The binder covers a patch of helices, strands and loops on an Actinomycetota protein of the polyketide cyclase / dehydrase and lipid transport family. This surface mixes nonpolar side chains with glycines and charged residues.

The target sequence is: MAIVQHEISINRTPDEVWAVLGEFGGLDTWMDGVESCVVNGKTREIEIAGGMKVSEDEVARDEANRTYSYTVNGHGLPVDKWLSTVAVEAQGDGSRATWTLEMEPDDFAEGIAGIYKGALDTLKAHVEG

The starting design is a 66-residue helical minibinder: LRTYPGVPGEERQRELEAELAALLDRLAELIASGAPVRDQIRTFSELMRVLADYQDVVFERREAAQ

Predicted starting complex, target first:
Amino acid sequence: MAIVQHEISINRTPDEVWAVLGEFGGLDTWMDGVESCVVNGKTREIEIAGGMKVSEDEVARDEANRTYSYTVNGHGLPVDKWLSTVAVEAQGDGSRATWTLEMEPDDFAEGIAGIYKGALDTLKAHVEG
Amino acid sequence: LRTYPGVPGEERQRELEAELAALLDRLAELIASGAPVRDQIRTFSELMRVLADYQDVVFERREAAQ
């Protein structure tokens, strides 16, 4: 099992960042490469550039600590575990946003971690713009 | 009159979109045929690398437009 985390510093308050990152159905409004995001209950159906479709289930949420976790499904890959967690915490007058991947087998993890790093760059530009 | 080239990065973005679609099709074929996990990992890794490049191009185009 691999655990990979990326983080970014954002010059906005935790509440401002969480208003964007914490919105489970909002990915297509800010995350580059997401073509559509449709929520039904605790599940989001996502279409990615190139036509890849995934289904993500929110499995934990803590609004007071500004974090949620989700599983990634519907990809068809021989993956035993794919759990991701987003979080926002105060850092000085701004925020630290994190995206954590837990994945098994490890070999799939490297590619996904790069996507999360790029997503955090885009989140920063979106909320600070 | 002279025609101007398109928006910077537009051709590159279209190339990456086409490559994403092709790699996704290839990955789907490998999954459906029960190909060795190693071949699935390699194709998936390439797909994710191309998606990361796509994200970078979209980001750069947006920054350039500011």

All effects described here are computed from the interfaces of predicted structures, and neither the structures nor the outcomes are measured.

## Mutant 1: positions 17 and 62

The predicted effect of E to M at position 17 and R to Q at position 62 on binding is detrimental. Each mutation removes a charge, one from the binder's first helix and one from its second. Neither the start nor this mutant can be placed reliably on the target, so contacts cannot explain the difference. The start remains the best design so far.

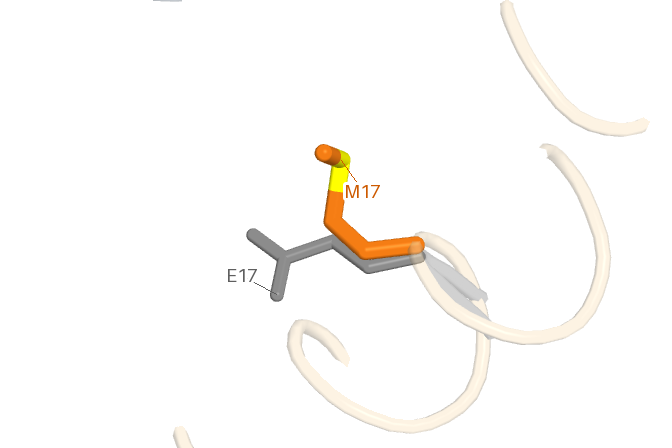
E to M at position 17, with the old binder laid onto the new pose, the old side chain gray and the new one orange; target residues, blue in close-ups, are too distant to be drawn. In every panel, a dashed line is a polar contact in that particular model; a bond that most other predictions lack is treated as absent in the text.

## Mutant 2: position 37

With V to K at position 37 in place, predicted binding rises. The binder now takes up a defined position, and K37, in the second helix, forms a salt bridge with the target's D107. Valine cannot offer this charge pairing, which plausibly helps to locate the binder. K37 is carried forward.

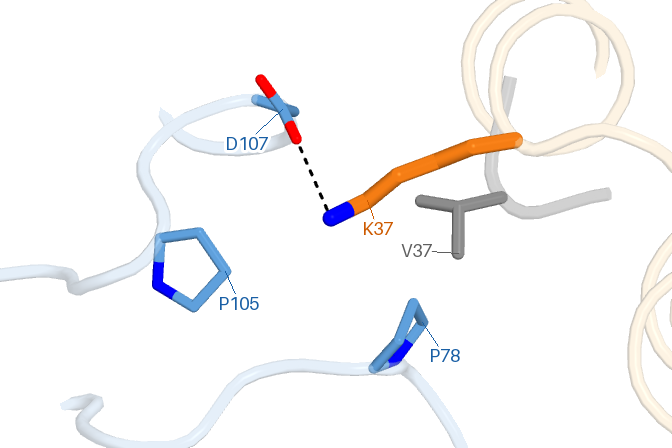
V to K at position 37, with the target's P78, P105 and D107.

## Mutant 3: positions 20 and 62

L to K at position 20 and R to Y at position 62 leave predicted affinity greatly diminished versus the best design so far. L20, in the first helix, had rested against the target's A49, and R62 had formed a salt bridge with the target's D32. The mutant has no dependable placement. Either the charge added at a nonpolar contact or the lost ion pair could be responsible.

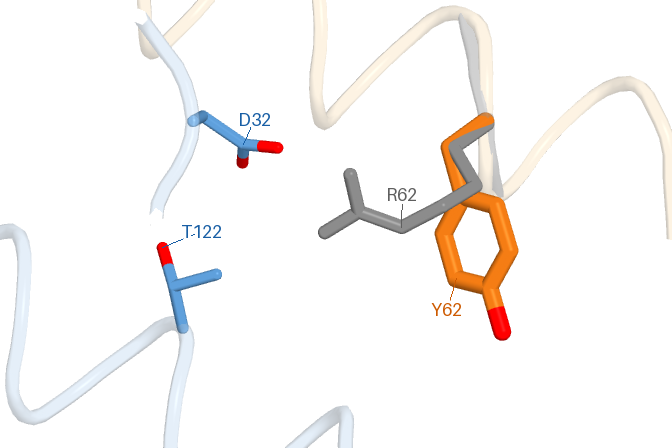
R to Y at position 62, with the mutant laid onto the earlier pose beside the target's D32 and T122.

## Mutant 4: positions 44 and 59

The mutant with F to Y at position 44 and F to Q at position 59 loses much of its predicted affinity. Both sites lie in the second helix, where F44 had nestled among the target's L77, F108 and I112, and F59 against its A125. The binding geometry becomes uncertain. Both mutations bring polar groups to nonpolar contacts, where shedding water is probably costly, but their effects cannot be separated.

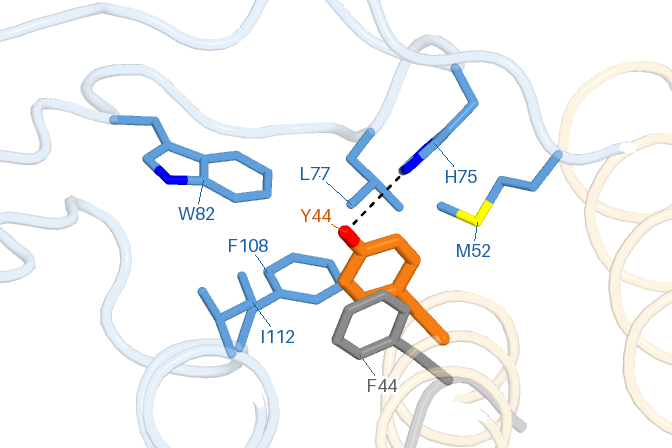
F to Y at position 44, with the target's M52, H75, L77, W82, F108 and I112.

## Mutant 5: position 20

Relative to the best design so far, L to P at position 20 seems to leave predicted complex formation unaffected. Proline touches the target's G50 instead of A49. The binder's R2 gains hydrogen bonds to the target backbone at D28 and V34, while its L24 loses the target's G51 and its L51 loses the target's I48 and I115. These shifts may offset one another. Leucine is kept.

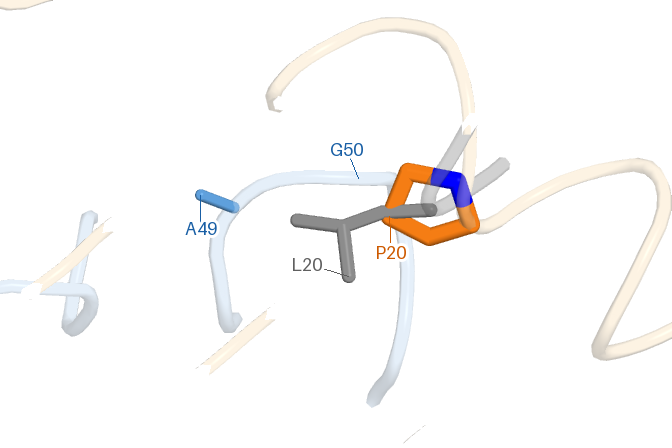
L to P at position 20, with the target's A49 and G50.

## Mutant 6: positions 17 and 62

Evaluated together, E to A at position 17 and R to D at position 62 hurt predicted binding. Alanine removes a negative charge near the target's E35 and only grazes its G50, while aspartate replaces the salt bridge to the target's D32 with a meeting of like charges. The binder's Y54 gains a hydrogen bond to the target's E35, and L24 parts from the target's G51. The new repulsion may outweigh the gains, and neither mutation is kept.

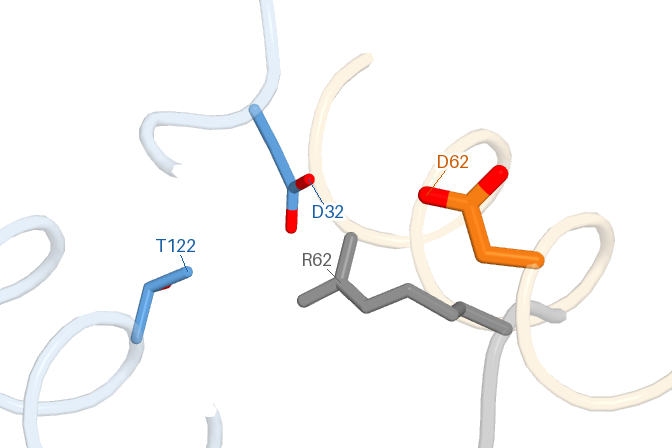
R to D at position 62, with the target's D32 and T122.

## Mutant 7: position 59

The computed effect of F to L at position 59 on binding is detrimental. Phenylalanine lies against the target's A125, whereas leucine loses that contact and merely brushes the target's D32. Since both are nonpolar, the reach or shape of the ring probably matters. F59 stays.

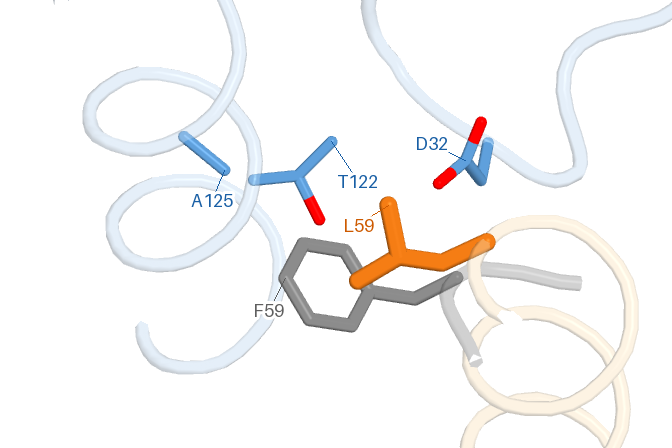
F to L at position 59, with the target's D32, T122 and A125.

## Mutant 8: positions 44 and 59

With F to R at position 44 and F to V at position 59 in place, predicted binding stays about level. The binder, however, sits differently. R44 meets the target's G118 instead of L77, F108 and I112, and V59 gives up the target's A125 without finding a lasting partner. The result therefore does not show that arginine suits the original nonpolar site. Both phenylalanines are retained.

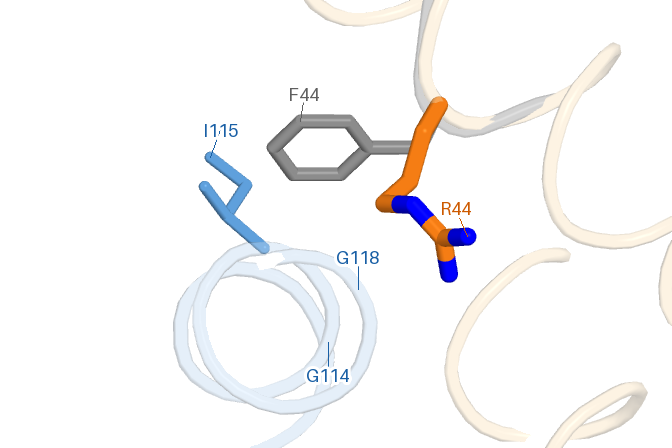
F to R at position 44, with the old binder laid onto the new pose beside the target's G114, I115 and G118.

## Mutant 9: positions 48 and 58

After M to R at position 48 and V to I at position 58, predicted affinity is sharply diminished versus the best design so far. From the second helix, M48 had contacted the target's M52 and G111, and V58 its D32. No clear arrangement survives. Burying a charge at position 48 is a likely cause, although the bulkier isoleucine may contribute. Both mutations are dropped.

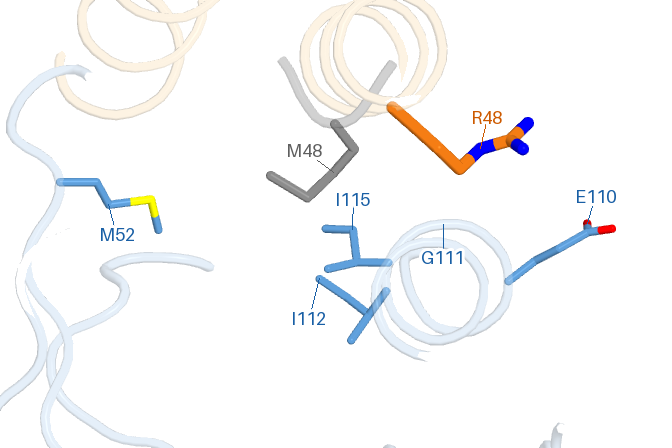
M to R at position 48, with the target's M52, E110, G111, I112 and I115.

## Mutant 10: position 37

The mutant with K to M at position 37 loses a great deal of predicted affinity. Methionine is nearly as long as lysine but cannot form the salt bridge to the target's D107, and the binder's placement becomes unreliable, as it is with valine. This suggests that the charge is what counts at this stage. K37 stays.

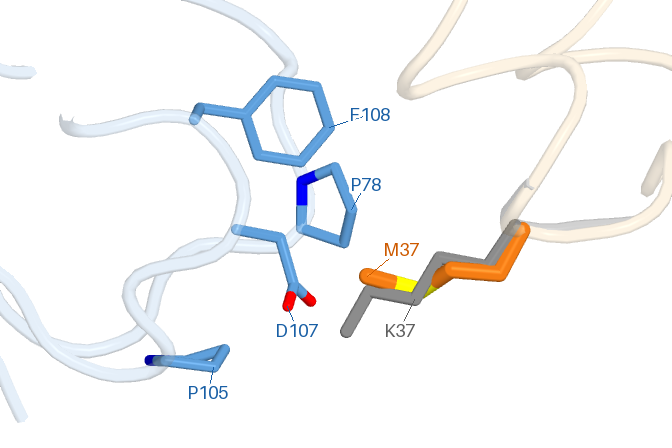
K to M at position 37, with the mutant laid onto the earlier pose beside the target's P78, P105, D107 and F108.

## Mutant 11: positions 58 and 62

Relative to the best design so far, V to T at position 58 and R to H at position 62 seem to leave modelled complex formation unchanged. Threonine, similar to valine in shape, still leans on the target's D32. Histidine loses the salt bridge to that residue and makes no persistent contact, so the ion pair appears dispensable in this combination. Neither mutation is adopted.

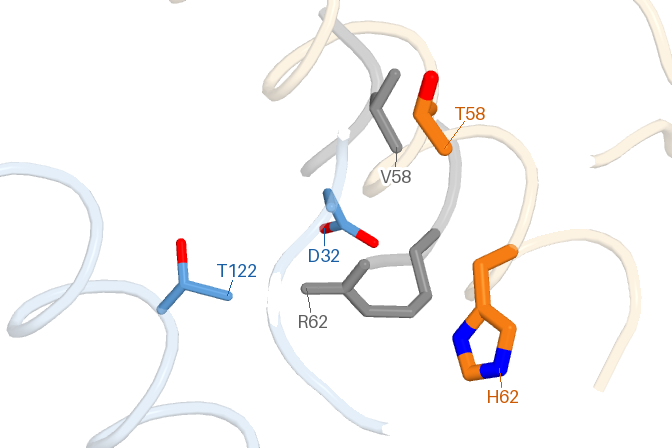
V to T at position 58 and R to H at position 62, with the target's D32 and T122.

## Mutant 12: positions 24 and 55

Evaluated together, L to K at position 24 and Q to M at position 55 help predicted binding. In the first helix, lysine preserves leucine's contacts with the target's G51 and M52, presumably through its hydrocarbon stem. In the second, methionine gives up glutamine's hydrogen bond to the target's D32 backbone but still lies against D32 and I115. A less polar neighbour may suit the target's I115, though neither mutation is tested alone. Both are carried forward.

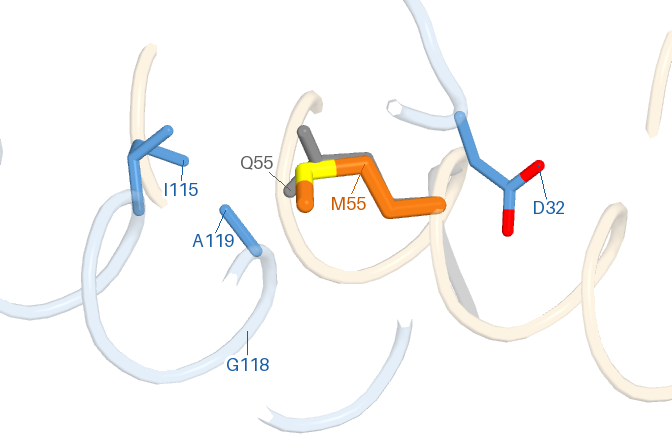
Q to M at position 55, with the target's D32, I115, G118 and A119.

## Mutant 13: positions 24 and 31

The predicted effect of K to T at position 24 and I to S at position 31 on binding is detrimental. T24 keeps the target's M52 but loses G51. Further along the first helix, S31 trades isoleucine's contact with the target's L77 for a hydrogen bond to its G76 backbone. The binder's L27 picks up the target's L77, while its L47 loses the target's M52. The shorter side chains probably cover the surface less well, and neither is kept.

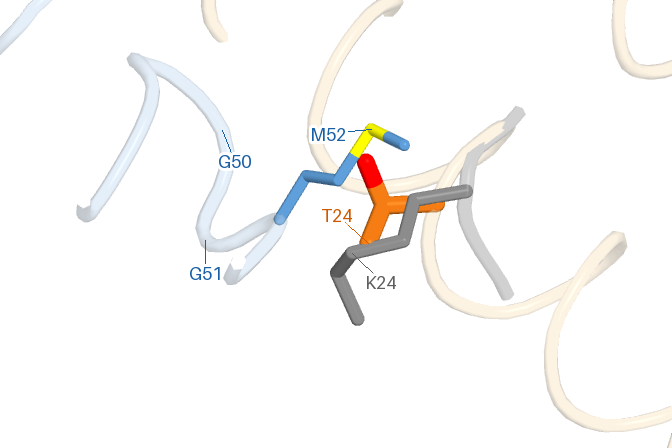
K to T at position 24, with the target's G50, G51 and M52.

## Mutant 14: position 20

With L to R at position 20 in place, predicted binding falls steeply. Leucine had rested on the target's A49, and with arginine the complex has no well-defined geometry. An alanine side chain offers a charge nothing to pair with, which may explain the loss. L20 stays.

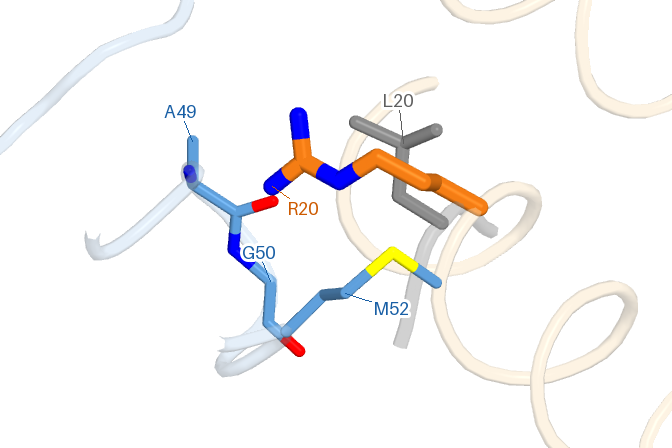
L to R at position 20, with the target's A49, G50 and M52.

## Mutant 15: position 20

L to E at position 20 leaves predicted affinity greatly diminished versus the best design so far. The contact with the target's A49 again gives way to an uncertain placement. Both charges fare badly here while proline is tolerated, suggesting a need for nonpolar character. Leucine is retained.

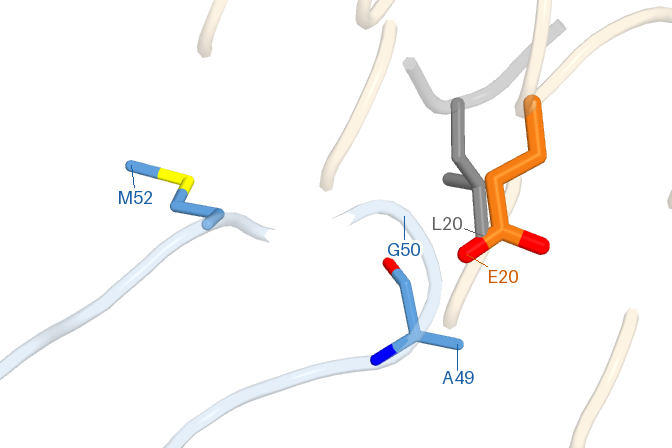
L to E at position 20, with the target's A49, G50 and M52.

## Mutant 16: positions 47 and 49

The mutant with L to W at position 47 and R to L at position 49 gains a great deal of predicted affinity. Both sites lie in the second helix. Tryptophan keeps leucine's contact with the target's M52 and also reaches I48. L49 settles against the target's E110 and G111, where arginine had no consistent partner.

Elsewhere, the binder's Q40 and I41 gain the target's P78, and I41 also gains its P105. K37 loses the target's D107, salt bridge included, and F44 loses the target's I112. Broader packing probably outweighs these losses, but the credit belongs to the pair. Both mutations are kept.

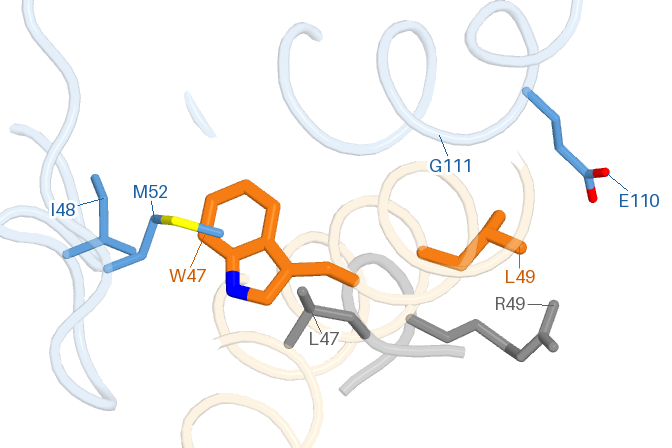
L to W at position 47 and R to L at position 49, with the target's I48, M52, E110 and G111.

## The resulting interface

Mutant 16 is the best design overall. It differs from the start by K24, K37, W47, L49 and M55, has a confidently modelled interface, and is predicted to bind far better.

Its sequence is: LRTYPGVPGEERQRELEAELAALKDRLAELIASGAPKRDQIRTFSEWMLVLADYMDVVFERREAAQ

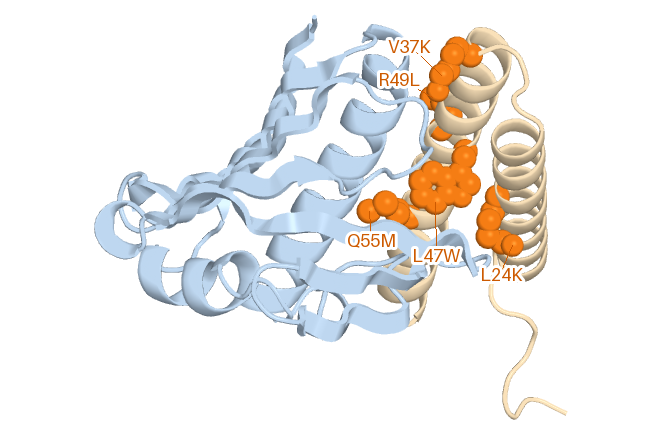
The whole final complex, with the target pale blue, the binder pale orange and the side chains that differ from the start as orange spheres.

The predictions favor a broad nonpolar face on the binder's second helix. F44 covers the target's M52, L77 and F108, M48 reaches its W82, I112 and I115, and M55 meets its M31 and I115. They also favor the pairing of a large aromatic at position 47 with leucine at 49, and phenylalanine over leucine at 59, beside the target's A125. On the first helix, they favor a nonpolar residue at 20, a long side chain at 24 and isoleucine at 31, though the last two are not tested separately.

Charge depends more on context. Lysine at 37 helps while it pairs with the target's D107, but that bridge is absent from the final complex. Near the target's D32, position 62 accepts arginine, or histidine alongside T58, whereas mutants with glutamine, tyrosine or aspartate there fare worse, each with a second mutation. The predictions argue most clearly against either charge at position 20 and, more tentatively, against polar groups at 44, 48 and 59 in this binding orientation.